Nanobody mutations against a MIP18 family-like domain-containing protein

The target is a MIP18 family-like domain-containing protein: MEQMQQVNPLLEYLKEVYDPELGVNIVDLGLVYEVQEEPERVSVRMTLTTPGCPLHDTILGAVKWVLQEHTDHKDVDVQLVWEPQWSPDMMSKEAKEMLGYF

The starting nanobody, numbered sequentially along its chain: QVQLVESGGGLVQAGGSLRLSCAASGITISDYDMGWYRQAPGKERELVAGIDIVLDRTYYADSVKGRFTISRDNAKNTVYLQMNSLKPEDTAVYYCAAAPPFVRRPKYWGQGTQVTVSS

The predicted pose of the binder on its target:
């Protein structure tokens, strides 16, 4: 069964984007809920750790830019969502260890 | 048109010093994470020093820590790499690079300047 083991290259690309306060990439933080390459665009559904973060537009701009650079798509749709609400349980094991969550 | 132009490379004896400069045009360096990379023959390009503009922090690779210093002069739109106590293993082409904030992937690269350290 390859489906559970399939690597999504879009997620690997998004590891280049870091949360400025935590210093951990947004994928390992569990901030990316979906990312898919479609025939004419790339779409992303993601969140942030804090809804009032003043750096929202800069982080979303970084996501858009990284996907534009790694794919042939100029149309990148980044949707910021707040459901489900992010929690530390969504972080990878590596991120939890880096930040002291066990 | 964005250009990053490196200068200051050359041949130097081990234990010597060089100062690299990177003059930028078409961008304002205070809007980017600026960095120096190097690539020795047959090796992958590696980041040796960088400035994180959002966190206002510097980064150094372990192999150069304590010997190299990155700095910038915003009025001249120029980034510097002071390289002290040079070793033959520092021999490489050195590249200036600029990345968008929060992204650890350069958007712009210079053409490079050769540094050769003889024993």
């Amino acid at each position: 069964m390859e489906q559970m083991q399939q690597v999504n290259p879009l997620l690997e690309y998004l590891k280049e984007v870091y949360d400025p306060e935590l210093g951990v990439n947004i994928v390992d933080l569990g901030l990316v809920y979906e990312v898919q390459e479609e025939p004419e665009r790339v779409s992303v559904r993601m969140t942030l750790t804090t809804p009032g973060c003043p750096l929202h537009d800069t982080i979303l701009g970084a996501v858009k830019w990284v996907l534009q650079e790694h794919t042939d798509h100029k149309d990148v749709d980044v949707q910021l969502v707040w459901e489900p609400q992010w929690s530390p349980d969504m972080m990878s094991k590596e991120a939890k260890e880096m930040l002291g969550y066990f | 048109q964005v250009q990053l132009v490196e200068s200051g490379g050359g041949l130097v004896q081990a234990g010597g010093s060089l100062r690299l400069s990177c003059a930028a045009s078409g961008i304002t360096i205070s809007d980017y994470d600026m960095g120096w990379y190097r690539q020795a023959p047959g090796k992958e390009r590696e980041l040796v020093a960088g400035i994180d503009i959002v966190l206002d922090r510097t980064y150094y690779a372990d192999s150069v820590k304590g010997r190299f210093t990155i700095s910038r002069d915003n009025a001249k739109n120029t980034v510097y790499l002071q390289m002290n106590s040079l070793k033959p293993e520092d021999t490489a082409v050195y590249y200036c690079a600029a990345a968008p904030p929060f992204v650890r992937r350069p958007k712009y690269w210079g053409q490079g300047t050769q540094v050769t350290v003889s024993s």

All structures and binding effects here are computed predictions, not measurements.

The first mutant, F102Y in the nanobody's CDR3, is predicted to be tolerated, ranking about level with the parent sequence. Like Phe102, Tyr102 makes a backbone-to-backbone hydrogen bond with target Tyr18 and packs against target Pro20, Leu55, Thr58 and Ile59. Nanobody Pro101 gains contact with target Thr58, but the added hydroxyl finds no partner on the target. Phe102 stays for now.

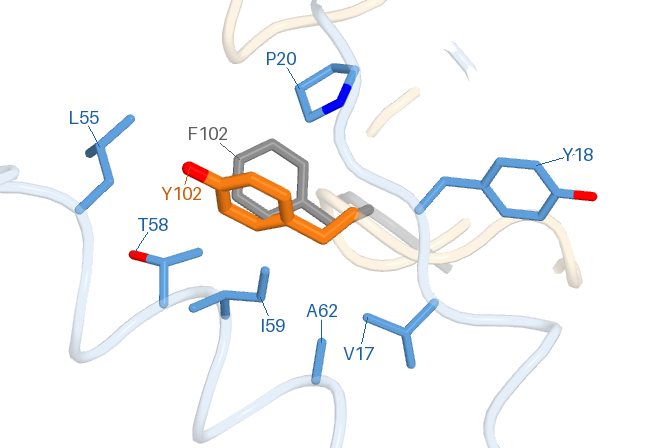
F102Y, with the old side chain in gray, the new one in orange and target residues, including Tyr18, Pro20 and Thr58, in blue. Here and below, any dashes link polar atoms that lie close in one sampled model; the text goes by what most predictions agree on, which may be fewer bonds.

R105Q, also in CDR3, ranks lower. Arg105 lies against target Glu16 and Trp65 and hydrogen bonds to His70, whereas the glutamine mutant cannot be placed reliably on the target. Glutamine is polar but shorter and uncharged, and may be a poor substitute beside an acidic residue.

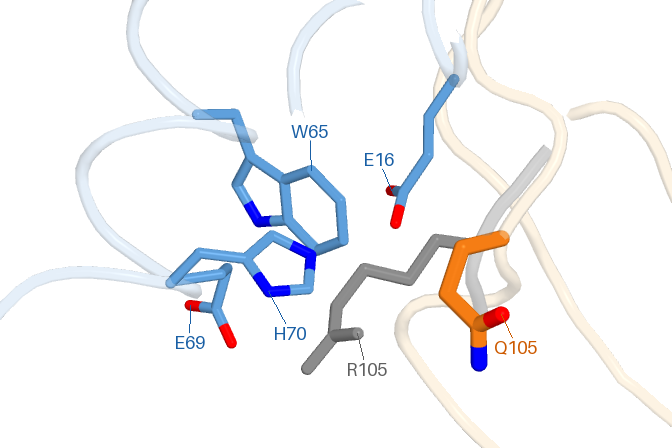
R105Q with target Glu16, Trp65, Glu69 and His70.

R105F is predicted to be damaging. It too yields no dependable binding position, which suggests that a nonpolar ring cannot replace arginine's interactions, even with target Trp65 nearby.

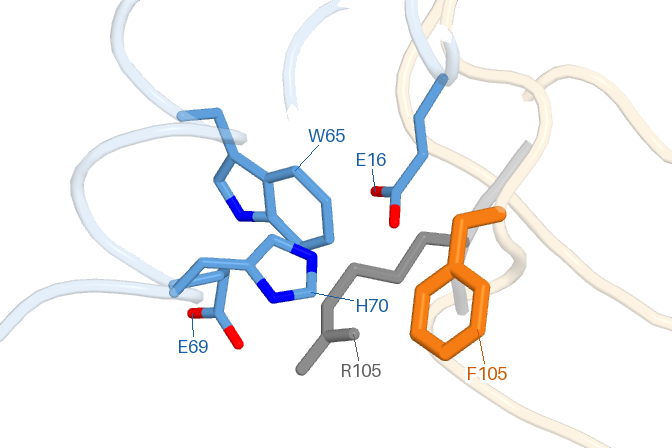
R105F beside target Glu16, Trp65 and His70.

With R105L, the nanobody ranks below the parent sequence. Leu105 packs against target Glu16, Trp65 and His70, and Val54 in CDR2 picks up target Leu55, but the hydrogen bond to His70 is gone. Packing alone seems insufficient here, and Arg105 is retained.

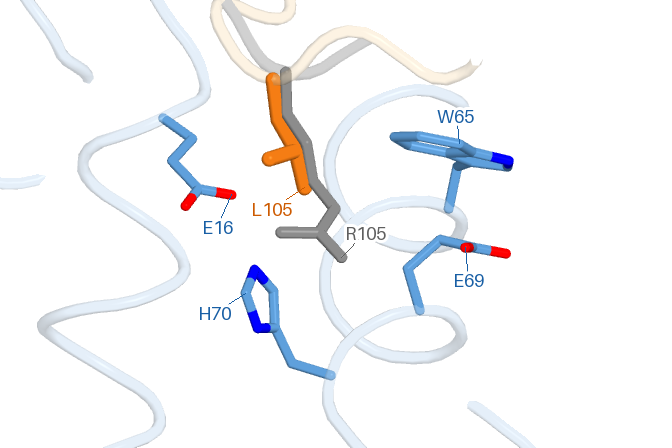
R105L and the target's Glu16, Trp65 and His70.

The double mutant P100F+F102G, in CDR3, ranks higher and becomes the parent sequence. Pro100 touched only target Trp65, while Phe100 covers both Ala62 and Trp65 on the same helix. Gly102 gives up the old ring's packing but keeps the backbone hydrogen bond to target Tyr18. Elsewhere, nanobody Val54 meets target Thr58, Val103 reaches target Glu16, and Arg104 hydrogen bonds to the backbone of target Gly23, although Arg105 leaves Trp65. Moving the bulk along the loop may let it settle better, but this mutant alone cannot divide the credit between its mutations.

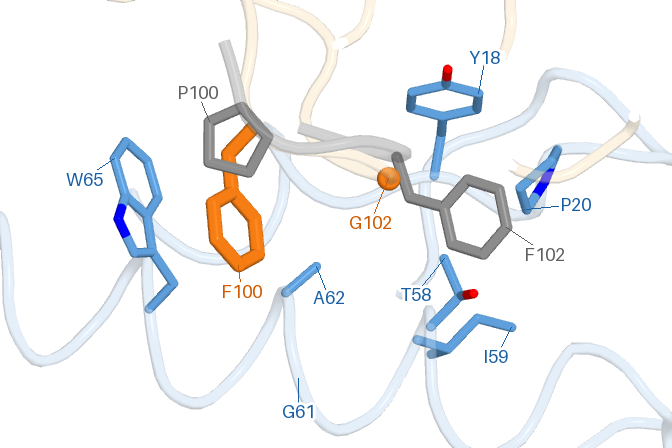
P100F+F102G with target Tyr18, Pro20, Thr58, Ala62 and Trp65.

V103I, in CDR3, is predicted to be severely damaging. Ile103 touches target Glu16, Ala62, Trp65 and Val66 just as valine does, so the contacts do not explain the drop. One possibility is that the site has no room for an extra methylene group.

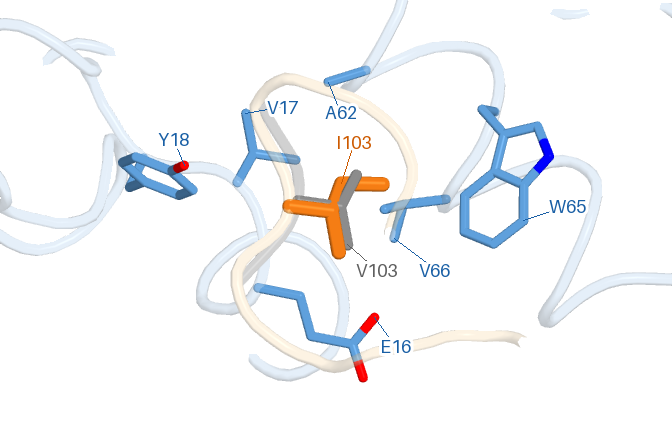
V103I among target Glu16, Ala62, Trp65 and Val66.

R105H leaves the ranking essentially unchanged. In the current parent sequence, Arg105 packs against target Glu16 and forms a salt bridge with it. His105 makes a backbone hydrogen bond to Glu16 instead, and nanobody Val103 loses touch with that residue. The salt bridge thus appears replaceable in this setting, perhaps because a polar link remains. Arginine is kept.

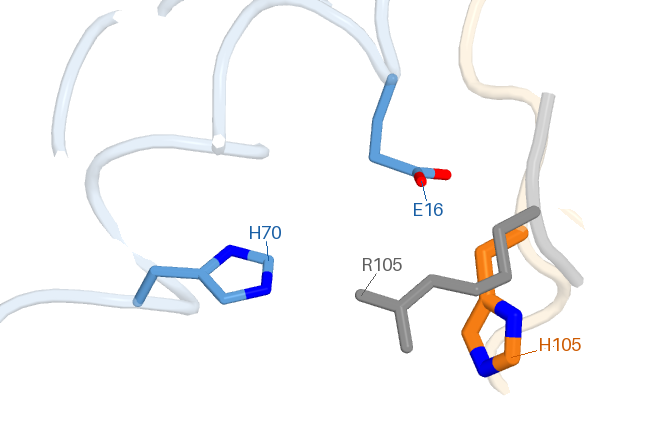
R105H next to target Glu16 and His70.

The V103L mutant ranks lower. Leu103 keeps valine's partners, but its surroundings shift. Nanobody Val54 moves from target Thr58 to Pro20 and Glu21, and Phe100 picks up Thr58. Nanobody Leu55 leaves target Pro20, and Arg104 loses its backbone hydrogen bond with target Glu16. The larger side chain seems to fit only by disturbing its neighbours, so Val103 stays.

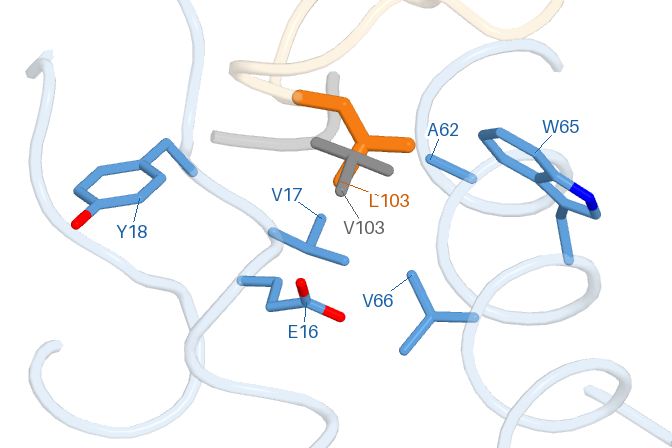
V103L with target Glu16, Ala62, Trp65 and Val66.

F100E+G102R ranks far below the parent sequence. No convincing complex emerges to preserve Phe100's packing on the target helix or Gly102's bond to target Tyr18. Both mutations bring charge to a largely nonpolar surface, and either or both could be responsible. Neither is kept.

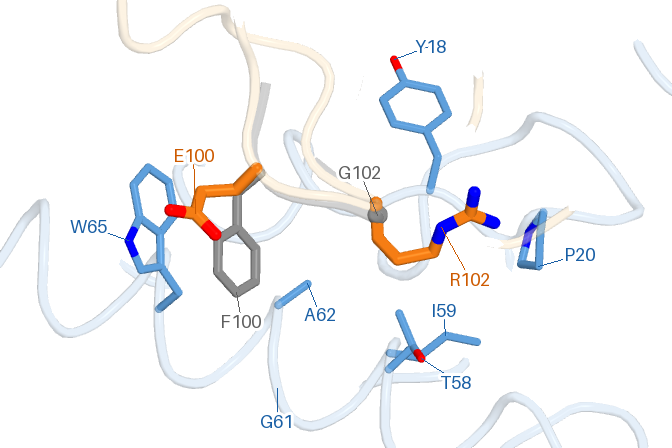
F100E+G102R with target Tyr18, Pro20, Ala62 and Trp65.

V54S, in CDR2, is predicted to be advantageous. Val54 simply rested against target Thr58, whereas Ser54 keeps that contact and adds a hydrogen bond to it. A small hydroxyl-bearing side chain is a natural neighbour for threonine, and its size, its polarity or both may help. Ser54 joins the parent sequence.

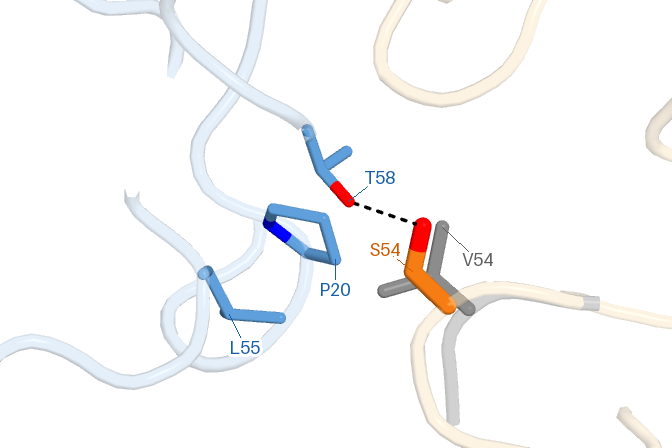
V54S near target Pro20, Leu55 and Thr58.

D52S, in the same loop, ranks much lower. Asp52 only grazes target Tyr18 and Pro20, and Ser52 has no lasting contact with the target. The wider change is in its neighbours: Ser54 loses both its packing and its hydrogen bond with target Thr58, and nanobody Leu55 comes off target Pro20. Position 52 may therefore help hold CDR2 in place, so the mutation is dropped.

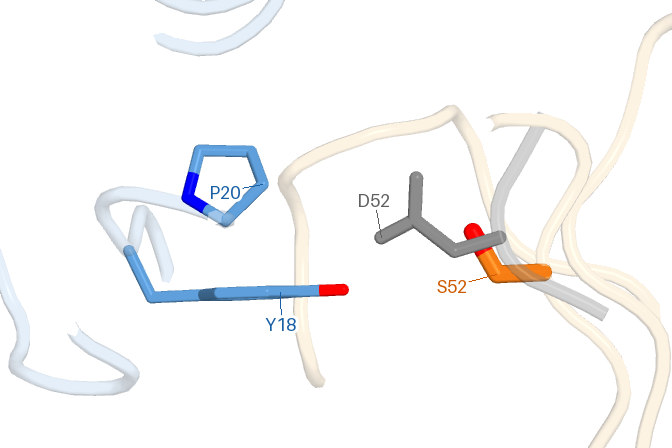
D52S with target Tyr18 and Pro20.

The reversion F100P is predicted to be damaging. Proline keeps target Trp65 but loses Ala62, and a new contact between nanobody Ser54 and target Pro20 does not compensate. Since Gly102 is still present, this mutant shows that Phe100 makes its own contribution, probably by covering more of the helix.

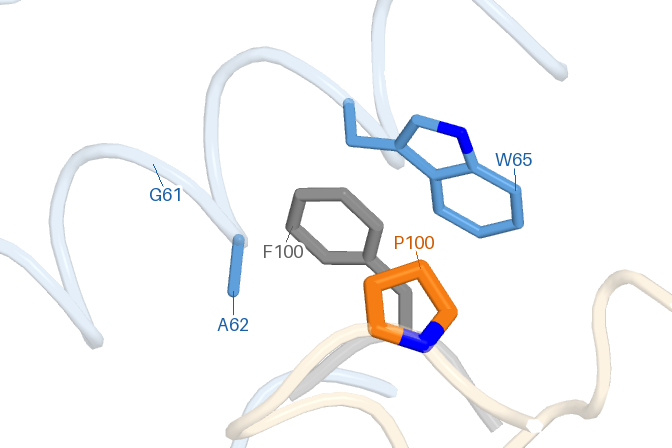
F100P beside target Gly61, Ala62 and Trp65.

G102D falls far in the ranking. Asp102 retains the backbone bond to target Tyr18, packs on Pro20 and hydrogen bonds to Thr58. Nanobody Leu55 gains target Glu21, while Ser54 stops packing on Thr58. The new contacts may be outweighed by crowding, or by the cost of removing water from a carboxylate in a mostly nonpolar site.

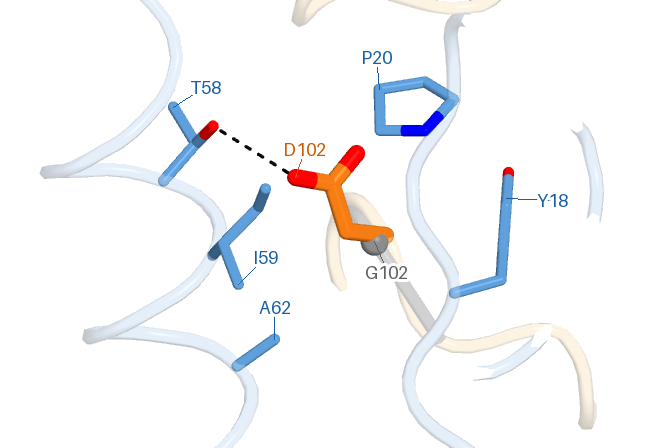
G102D among target Tyr18, Pro20, Thr58 and Ile59.

V103G is predicted to be strongly damaging. Glycine removes the side chain that sat against target Glu16, Ala62, Trp65 and Val66, and the nanobody no longer finds a well-defined position. Lost packing and a more flexible loop are both plausible causes.

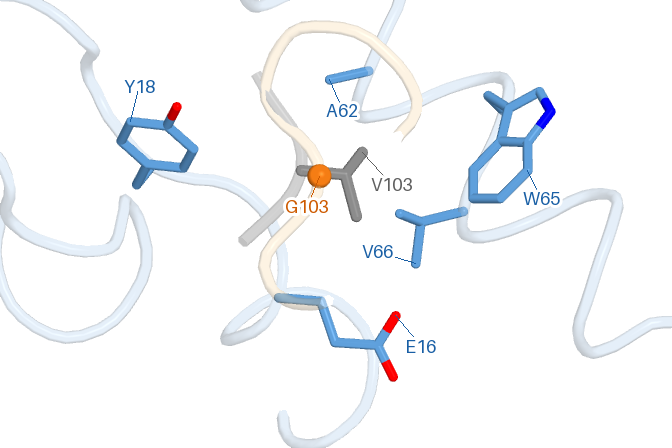
V103G, laid onto the parent sequence's pose, with target Glu16, Ala62, Trp65 and Val66.

The reversion G102F ranks far lower. Phe102 keeps the bond to target Tyr18 and recovers its packing on target Pro20, Leu55, Thr58 and Ile59. However, nanobody Ser54 loses its hold on Thr58, and the nanobody's Leu55 parts from the target's Leu55. With Phe100 and Ser54 present, a ring here seems to compete with CDR2 for the same surface. Gly102 stays, and a side chain with many contacts proves less useful than none.

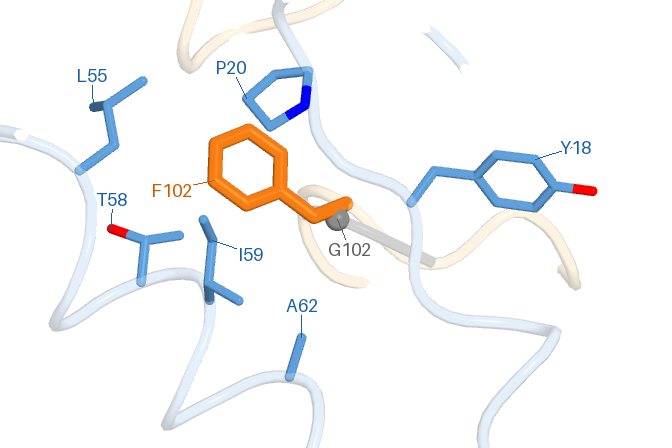
G102F with target Tyr18, Pro20, Leu55, Thr58 and Ile59.

F100Y is predicted to be tolerated, with no clear gain or loss. Tyr100 packs on target Ala62 and Trp65 as phenylalanine does, suggesting that the ring matters and the hydroxyl adds little. The parent sequence keeps Phe100.

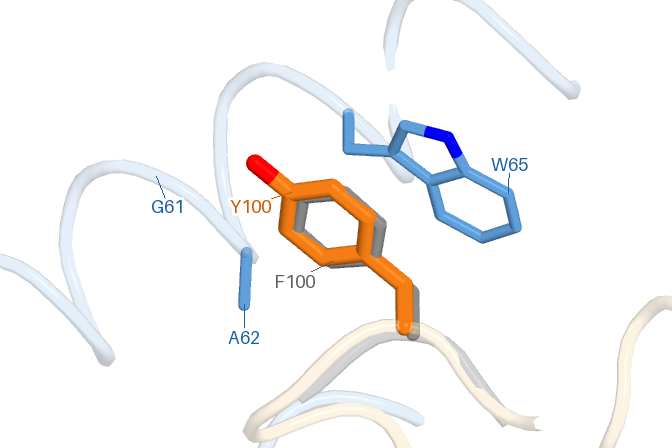
F100Y against target Gly61, Ala62 and Trp65.

D52I ranks higher and is carried into the parent sequence. Like aspartate, Ile52 only brushes target Tyr18 and Pro20, and nanobody Ser54 even loses its hydrogen bond to target Thr58. The contacts do not account for the gain. Taken with D52S, the result suggests that this position needs more bulk than serine offers, and that nonpolar bulk suits it better than a charge.

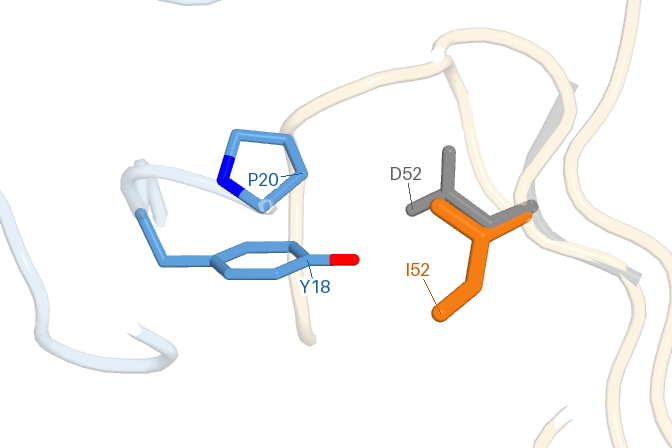
D52I near target Tyr18 and Pro20.

V103S ranks below the parent sequence. Ser103 keeps target Trp65 but no longer reaches Glu16, Ala62 or Val66. A small polar side chain probably underfills this largely hydrophobic site, and valine remains.

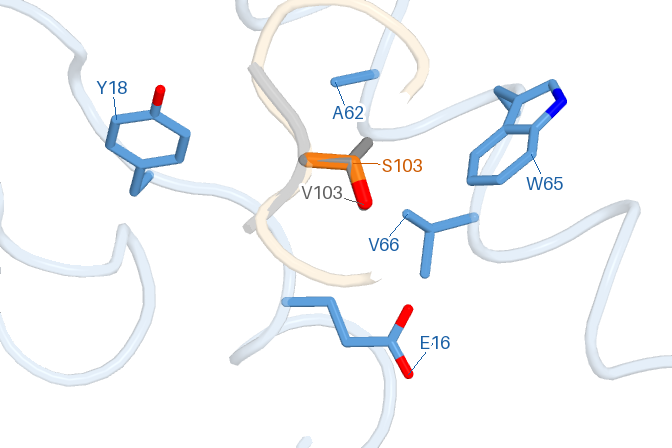
V103S with target Glu16, Ala62, Trp65 and Val66.

The best design overall carries D52I+V54S+P100F+F102G. It ranks far above the starting nanobody, and its interface is predicted with confidence.

Its sequence is: QVQLVESGGGLVQAGGSLRLSCAASGITISDYDMGWYRQAPGKERELVAGIIISLDRTYYADSVKGRFTISRDNAKNTVYLQMNSLKPEDTAVYYCAAAFPGVRRPKYWGQGTQVTVSS

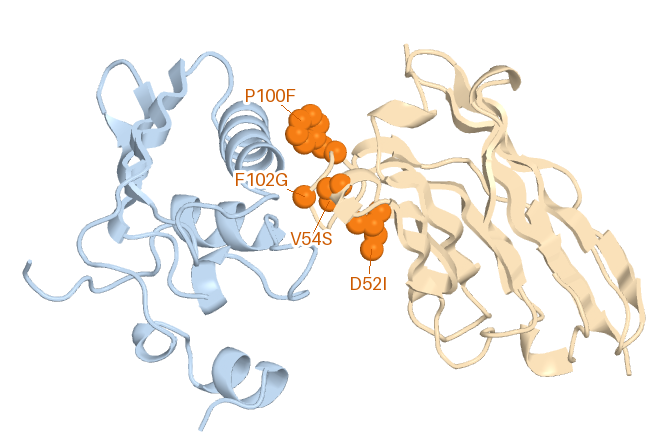
The whole final complex, with the target in pale blue, the nanobody in pale orange and the side chains that differ from the start as orange spheres.

Against this target, the predictions favor a CDR3 that packs on the helix around target Trp65 while pairing its backbone with target Glu16 and Tyr18. Nanobody position 100 calls for an aromatic ring, phenylalanine or tyrosine, over target Ala62 and Trp65. Position 103 prefers valine to every larger or smaller residue tried. Position 102 does best as glycine in this arrangement, bonding to Tyr18 through its backbone and apparently leaving room for CDR2.

Basic residues complete the modelled CDR3 interface. Arg104 bonds to the backbones of target Glu16 and Gly23 and packs on Tyr18. Arg105 forms a salt bridge with Glu16, though histidine serves about as well. Lys107 lies on target Trp65 and pairs with Glu69. In CDR2, the predictions favor isoleucine at 52 and serine at 54, the latter against target Thr58. Nanobody Leu55 packs on target Pro20 and Leu55, and Arg57 pairs with target Glu21. Positions 55, 57, 104 and 107 were never varied, so their preferences are untested.

The predictions argue against serine at 52, proline at 100, aspartate or a restored phenylalanine at 102, the pairing of Glu100 with Arg102, a change of size at 103, and glutamine, leucine or phenylalanine at 105.